Researcher: The target is a bacterial DUF86 domain-containing protein: MRPEARTYLWEAAEAAKLAYAFARERSLTEFSSDILVRSAVERQLGILGEALNRLRRIDPGVADRVPNLARIVGMRNLLAHEYGDIDTEIVWRAATTDMTALISVLGAMLGEP

The starting antibody Fv is: VH: QVQLQESGPGLVKPSQTLSLTCSFSGFSLSISYVTVGWIRQPSGKGLEWLAYIRGSGITAYNPSLKSRLTISKDTSKNQVSLKITSVTAADTAVYFCARDQFGIFYYWGQGTLVTVSS VL: DIQMTQSTSSLSASVGDRVTITCRASQRIDIFVAWYQQKPGKAVKLLIYYAEYLQSGVPSRFSGSGSGTDYTLTISSLQQEDFATYFCQQDLYLPYTFGQGTKLEIK

This is the structural model for those sequences.
Amino acid sequence: MRPEARTYLWEAAEAAKLAYAFARERSLTEFSSDILVRSAVERQLGILGEALNRLRRIDPGVADRVPNLARIVGMRNLLAHEYGDIDTEIVWRAATTDMTALISVLGAMLGEP
Amino acid sequence: QVQLQESGPGLVKPSQTLSLTCSFSGFSLSISYVTVGWIRQPSGKGLEWLAYIRGSGITAYNPSLKSRLTISKDTSKNQVSLKITSVTAADTAVYFCARDQFGIFYYWGQGTLVTVSS
Amino acid sequence: DIQMTQSTSSLSASVGDRVTITCRASQRIDIFVAWYQQKPGKAVKLLIYYAEYLQSGVPSRFSGSGSGTDYTLTISSLQQEDFATYFCQQDLYLPYTFGQGTKLEIK
């Protein structure tokens, strides 16, 4: 694995874990009403999507092993728009429902030689 | 191969500063995200995480000891150091350093016993 | 801080037995559990990370399971070399915290 690709995997894994940790203790209702937590989660989802987008550009073969990469990168694009009326449920689900599987896969990839 | 080894004073008197060194090989702290942590084990008790330092210089400390802990690195020597000020008998433990990845400790040293006694 | 509790401090079993060691977190930590093996005079060894992933070089008789707050380490057929103390650890929130250990003794 190229050193640059490993760096992007590391950045993705950290952002994913932070987004999950911030969101996981909150119901959708609590999440929707807490602008501080929502902003923090959205920031980390943006960092995650950016890291995976850069990974895809430099090492498509490694990127193909990341589940749902296109959807995650797409989320980052939506979050980058000032006028994006992103449904808070979509953000909350992205940070909670599928995040542990992603974190596990990224961790396993980083553990390889 | 990744290897870590702790060195310390063996015996320290109460109120003094405990200084520990972790010497390692097989990896480098010149890589910004590489992380080394310290864990201790009092006799007959569980493990207690103390601190980590990343190649970038980012540190974290166990809040219960934060005012007494200082972690530092010497990248060129492949060393990480831990200082604990104002030691008491409660600081008597085996001290381990370990390579840390997101709180998972993949490789550990064998530990060094430090006894705090008058 | 998240407390990790291993309710059994020691466990006796025979070679060939299936052994389970349990761990409970004081709050939900989902997959963020690692398991370690400690033998006297030796470096601590990582066995399992993210609740169920087997570390490279660890025998396949070791497995982990659990989610939420309740976790188990299983040894499917106990071997002579598996005498050790086993610790669980959460890695979701700082400070990282460990269970107090379960010492596995052979009858």

Modeller: Every structure and effect here is a computed prediction, with nothing measured in a lab.

Researcher: Numbering sequentially along each chain, what about leucine in place of VH Tyr33 with glutamine in place of VL Tyr53? The first tyrosine rests against target Arg6, Thr7 and Trp10, the second against target Ser104 and Ala108.

Modeller: The calculation strongly disfavors this mutant relative to the start, which remains the incumbent. No reliable binding pose emerges. Losing aromatic surface may matter, but neither change can be blamed alone.

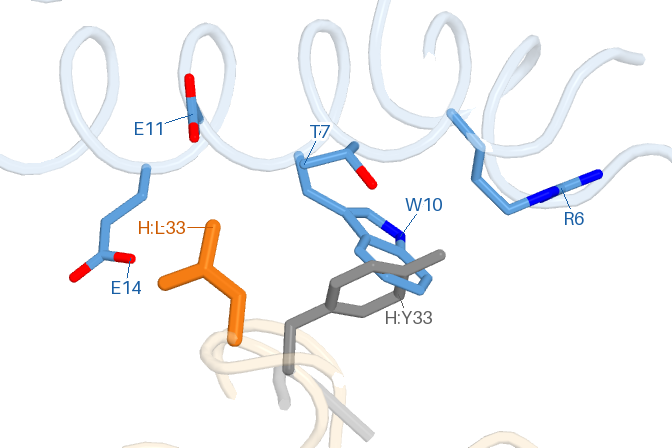
Leucine in place of VH Tyr33 near target Arg6, Thr7 and Trp10, with the old side chain gray, the new orange and target residues blue. Here and below, any dashes link polar atoms that lie close in one sampled model; the description keeps to bonds found in a majority of the models.

Researcher: And tyrosine in place of both VH Phe102 and VL Phe32? The former touches target Trp10, Ala13 and Glu14, and its backbone hydrogen-bonds to target Lys17. The latter meets target Lys17, Tyr20 and Ile103.

Modeller: That is expected to be a much weaker binder, and its placement is uncertain. Each ring gains only a hydroxyl, so perhaps at least one site lacks room or a partner for a polar group.

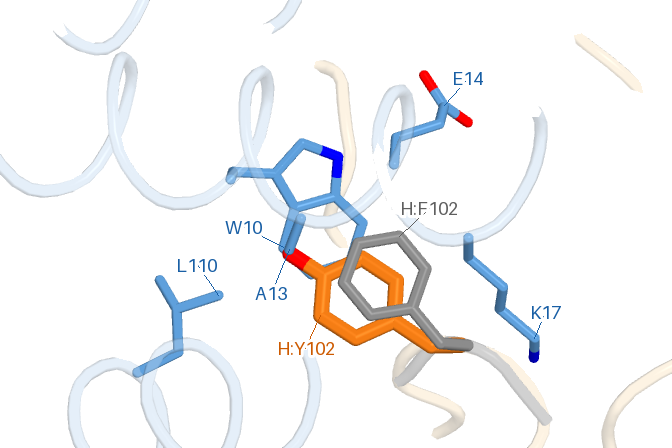
Tyrosine in place of VH Phe102, overlaid on the earlier design's pose, with target Trp10, Ala13, Glu14 and Lys17.

Researcher: VL Asp30, in CDR-L1, hydrogen-bonds to target Tyr20 and forms a salt bridge with target Arg24. What does threonine in its place do?

Modeller: It is heavily disfavored by the calculation, with no dependable pose. Neutral threonine cannot keep the salt bridge, which probably explains the loss.

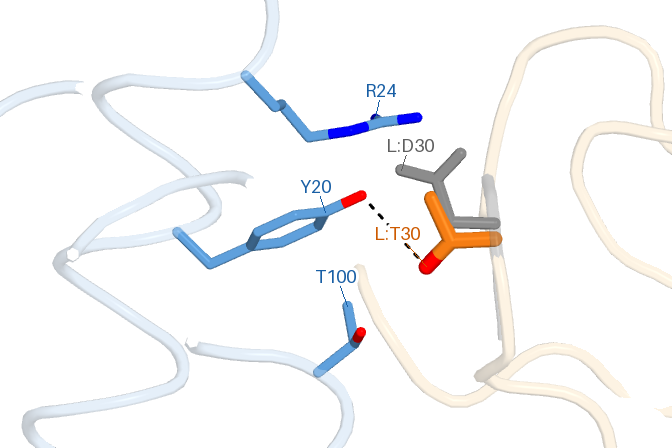
Threonine in place of VL Asp30, with target Tyr20, Arg24 and Thr100.

Researcher: How about tryptophan in place of VL Tyr50, which lies against target Ile103 and Ser104 from CDR-L2?

Modeller: A far weaker binder is expected, and the complex is poorly defined. The larger double ring may not fit against that helix.

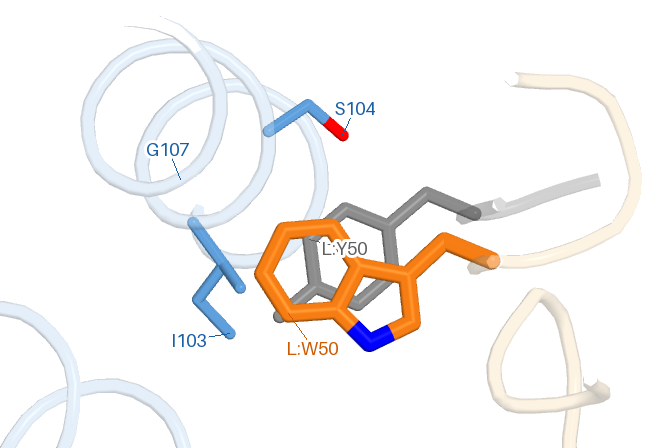
Tryptophan in place of VL Tyr50, beside target Ile103, Ser104 and Gly107.

Researcher: Take leucine in place of VH Gln101, which touches target Leu110, plus tyrosine in place of VL Leu92, which touches target Arg24.

Modeller: The calculation disfavors the pair by a wide margin and offers no trustworthy contacts. Either the lost amide or the added ring could be responsible.

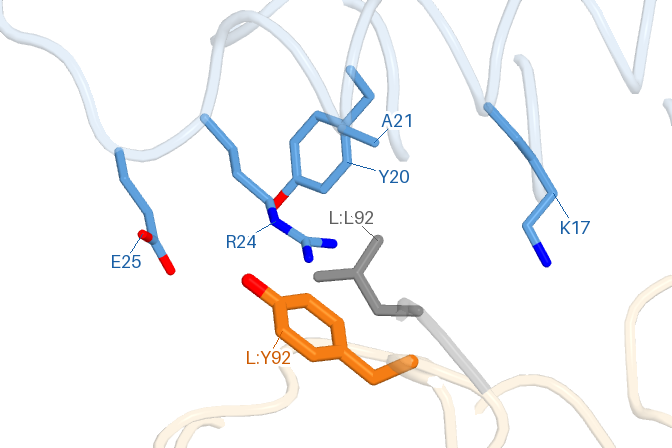
Tyrosine in place of VL Leu92, near target Tyr20, Ala21 and Arg24.

Researcher: In CDR-L3, what about serine in place of VL Asp91 and arginine in place of VL Tyr93? The aspartate's backbone hydrogen-bonds to target Lys17. The tyrosine hydrogen-bonds to target Arg24, Glu25 and the backbone of Ala21.

Modeller: This mutant is expected to bind much more weakly and finds no convincing pose. Removing a negative charge and adding a positive one near target Lys17 and Arg24 plausibly hurts, though the two effects are entangled.

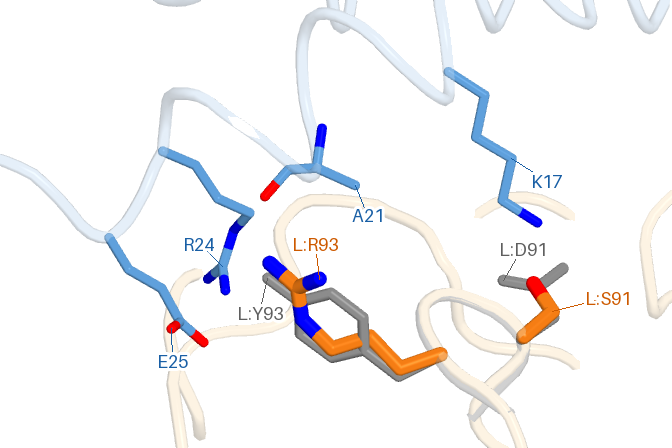
Serine in place of VL Asp91 and arginine in place of VL Tyr93, overlaid on the earlier design's pose, with target Lys17, Ala21, Arg24 and Glu25.

Researcher: VH Ser32, in CDR-H1, has no consistent contact with the target. What happens with arginine in its place?

Modeller: The calculation favors it, and this mutant becomes the incumbent. The arginine forms a salt bridge with target Glu11, so the gain likely comes from reaching a charge that serine is too short to engage.

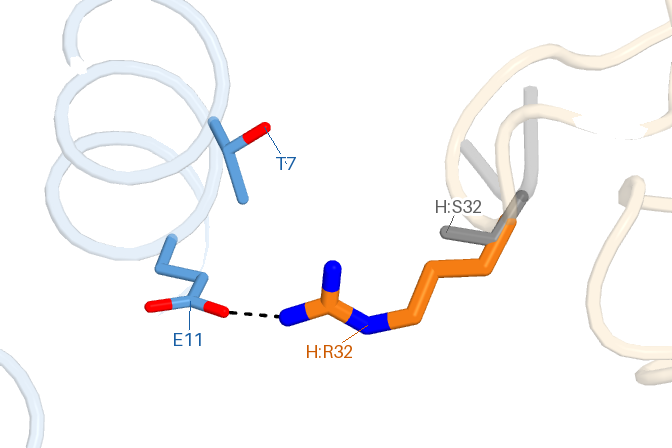
Arginine in place of VH Ser32, with target Thr7 and Glu11.

Researcher: On that background, what about glutamate in place of VL Asp91, whose backbone bonds to target Lys17?

Modeller: It is strongly disfavored by the calculation, leaving the pose unresolved. The charge is unchanged, so the extra length may disturb the loop that presents that backbone.

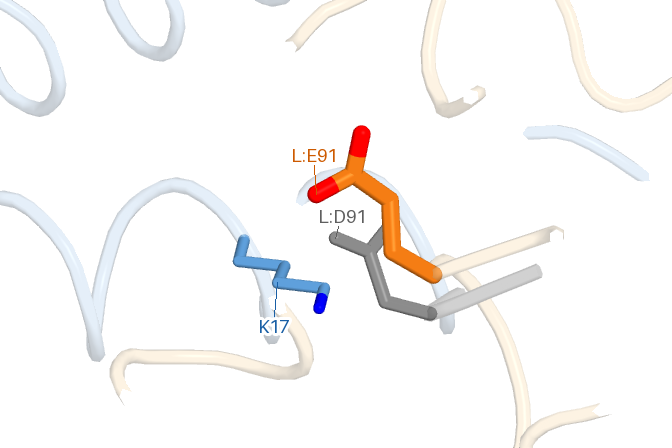
Glutamate in place of VL Asp91, beside target Lys17.

Researcher: And phenylalanine in place of VH Tyr33, the ring against target Arg6, Thr7 and Trp10?

Modeller: The expectation is a much weaker binder, with no reliable placement. Only a hydroxyl is removed, and it has no modelled hydrogen bond to the target, so the contacts don't explain this.

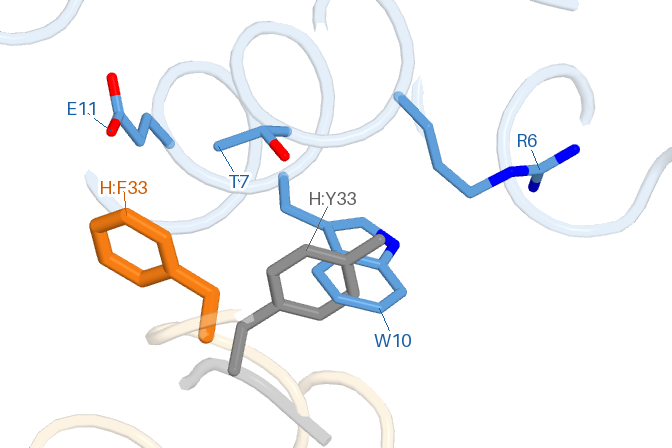
Phenylalanine in place of VH Tyr33, with target Arg6, Thr7 and Trp10.

Researcher: VL Ile31, in CDR-L1, leans on target Thr100. How does glutamine fare in its place?

Modeller: The calculation sharply disfavors it and settles on no clear pose. A flexible polar chain probably substitutes poorly for a compact hydrophobic contact.

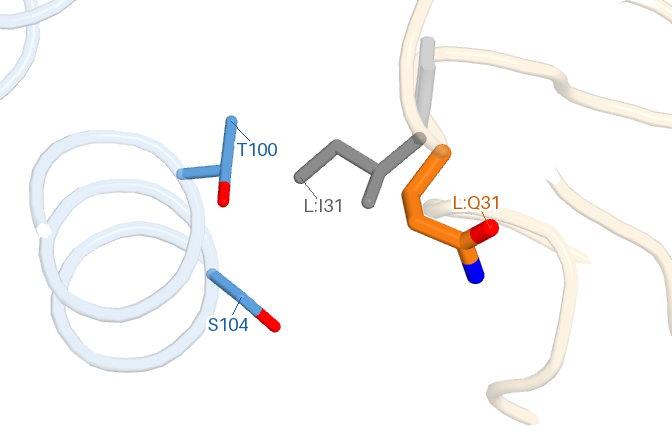
Glutamine in place of VL Ile31, near target Thr100 and Ser104.

Researcher: What about tyrosine in place of VH Arg54? That CDR-H2 arginine lies against target Trp10 and forms a salt bridge with target Glu14.

Modeller: Binding is expected to be far weaker, and the new contacts are uncertain. Tyrosine might still cover the tryptophan, but it cannot supply the charge pairing, which is the likely cost.

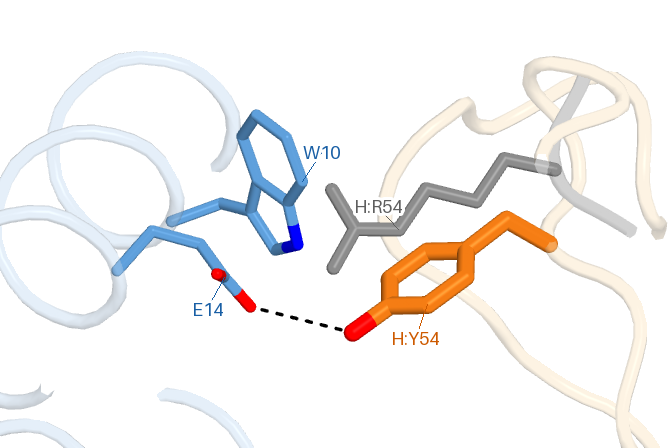
Tyrosine in place of VH Arg54, with target Trp10 and Glu14.

Researcher: Consider leucine in place of VH Phe102 with isoleucine in place of VL Leu94. The CDR-H3 phenylalanine contacts target Trp10, Ala13, Glu14 and Lys17, while VL Leu94 has no regular target partner.

Modeller: This is expected to be a stronger binder, and both changes join VH Arg32 in the incumbent. VH Leu102 keeps the same packing and the backbone bond to target Lys17, and VL Ile94 gains no lasting contact. Leucine may fit the helix more comfortably, or isoleucine may help shape its loop, but the contacts don't say which.

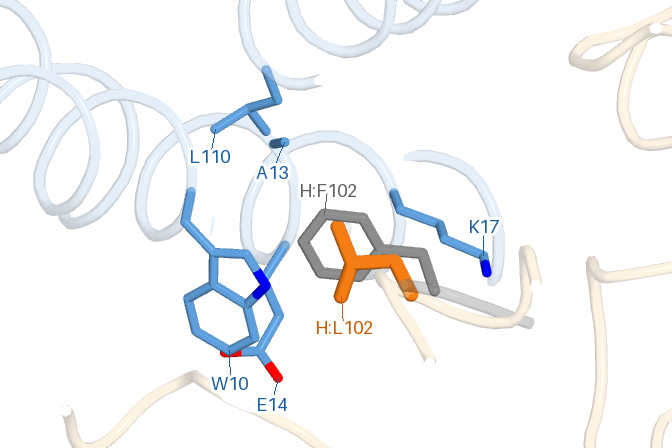
Leucine in place of VH Phe102, among target Trp10, Ala13, Glu14 and Lys17.

Researcher: What if phenylalanine in place of VH Tyr33 now accompanies valine in place of VH Gln101? The tyrosine still meets target Arg6, Thr7 and Trp10, and the glutamine target Leu110.

Modeller: The pair is disfavored by the calculation. Phenylalanine retains the ring's contacts here, while valine loses target Leu110, perhaps for lack of reach. Since phenylalanine alone hurts on the earlier background, both may contribute.

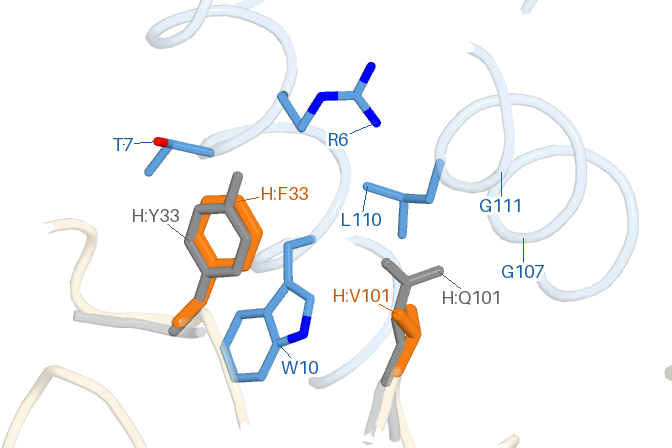
Phenylalanine in place of VH Tyr33 and valine in place of VH Gln101, with target Arg6, Thr7, Trp10 and Leu110.

Researcher: And glycine in place of VL Tyr93, which in this incumbent hydrogen-bonds to the backbone of target Ala21?

Modeller: A weaker binder is expected. Glycine makes no persistent contact, although VL Leu92 picks up target Tyr20. The lost bond and a floppier loop probably outweigh that addition.

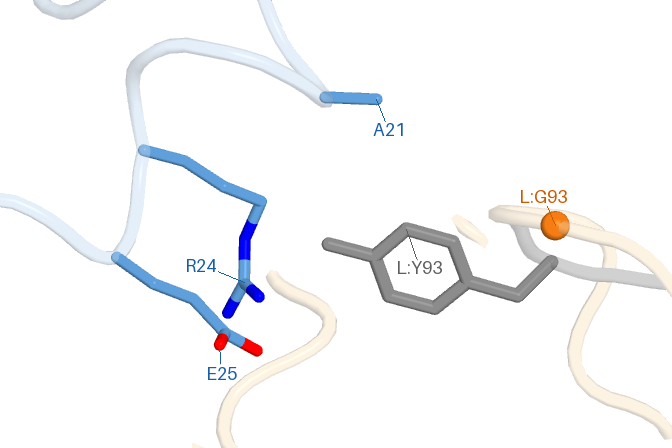
Glycine in place of VL Tyr93, near target Ala21, Arg24 and Glu25.

Researcher: How about asparagine in place of VL Asp91, the backbone partner of target Lys17?

Modeller: The calculation disfavors it, even though the backbone bond survives and VL Leu92 again reaches target Tyr20. Asparagine keeps the size without the charge, and glutamate the charge without the size, which suggests that both matter.

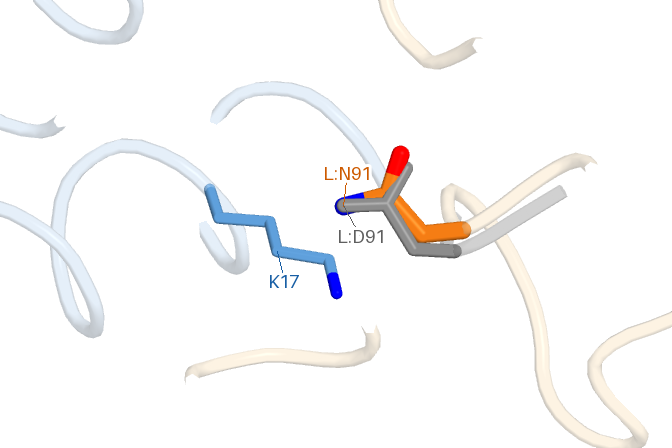
Asparagine in place of VL Asp91, beside target Lys17.

Researcher: What about arginine in place of VH Tyr33, against target Arg6, Thr7 and Trp10, with alanine in place of VL Tyr49, a framework residue touching target Ala108?

Modeller: That mutant is expected to bind more weakly. The arginine keeps target Trp10 and forms salt bridges with target Glu11 and Glu14, but leaves Arg6 and Thr7, and the alanine loses target Ala108. Elsewhere, VL Asp91 gains a salt bridge with target Lys17, VH Gln101 meets target Trp10 and VL Tyr50 meets target Gly107, while VH Arg54 loses target Trp10 and VL Tyr93 its bond to target Ala21. The new charge pairs apparently don't repay the losses, though neither change is isolated.

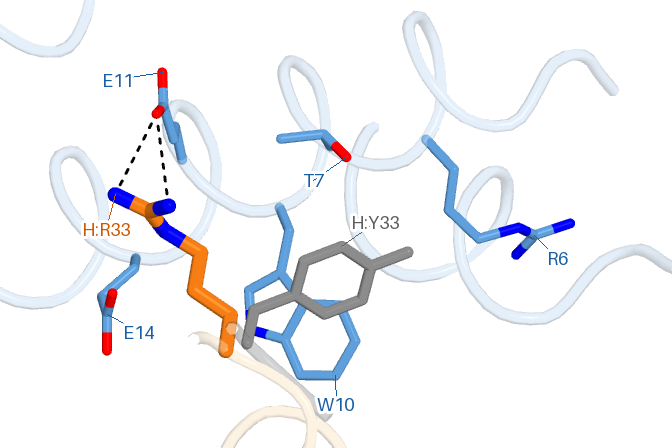
Arginine in place of VH Tyr33, with target Arg6, Thr7, Trp10, Glu11 and Glu14.

Researcher: And arginine in place of VL Tyr53, the CDR-L2 ring on target Ser104 and Ala108?

Modeller: It is favored by the calculation and becomes the incumbent. Arginine keeps both contacts and adds hydrogen bonds to the side chain and backbone of target Ser104. Its long stem likely stands in for the ring while its tip supplies the bonds.

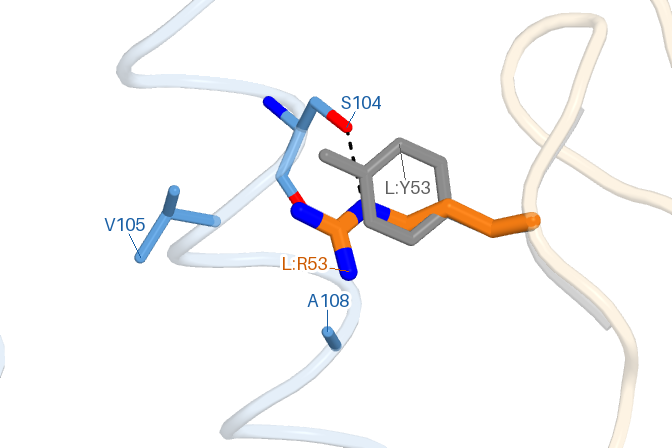
Arginine in place of VL Tyr53, near target Ser104, Val105 and Ala108.

Researcher: Which design comes out best overall?

Modeller: The one carrying VH Arg32, VH Leu102, VL Arg53 and VL Ile94. It has a confidently modelled interface and is expected to be a much stronger binder than the start: VH: QVQLQESGPGLVKPSQTLSLTCSFSGFSLSIRYVTVGWIRQPSGKGLEWLAYIRGSGITAYNPSLKSRLTISKDTSKNQVSLKITSVTAADTAVYFCARDQLGIFYYWGQGTLVTVSS VL: DIQMTQSTSSLSASVGDRVTITCRASQRIDIFVAWYQQKPGKAVKLLIYYAERLQSGVPSRFSGSGSGTDYTLTISSLQQEDFATYFCQQDLYIPYTFGQGTKLEIK

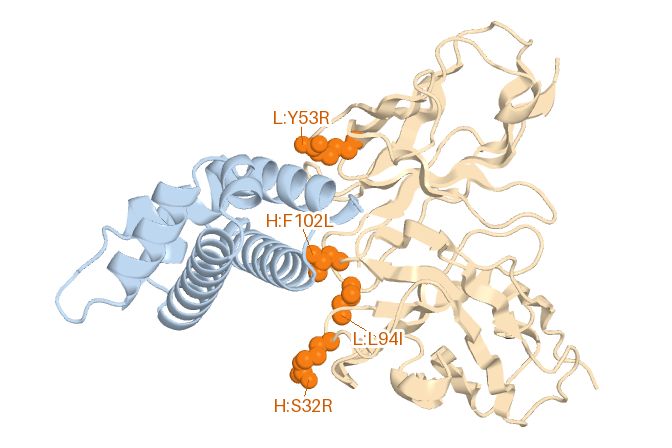
The whole final complex, with the target pale blue, the binder pale orange and side chains that differ from the start as orange spheres.

Researcher: What does this target want from a binder?

Modeller: Around target Trp10 and Glu14, the predictions favor tyrosine at VH 33, a positive charge at VH 54 and a nonpolar side chain at VH 102, with VH Gln101 reaching target Leu110. Arginine is also favored at VH 32, though its salt bridge with target Glu11 is not among the final model's steady contacts.

From target Lys17 to Glu25, they favor aspartates at VL 30 and 91, packing from VL Phe32 and Leu92, and hydrogen bonding from VL Tyr93. From target Thr100 to Ala108, they favor packing by VL Ile31, Tyr49 and Tyr50, plus a long hydrogen-bond donor at VL 53.

They argue against neutralizing those aspartates or VH Arg54, enlarging VL 50 or 91, making VL 31 polar, stripping the side chain from VL 93, or replacing VH Tyr33, even with phenylalanine.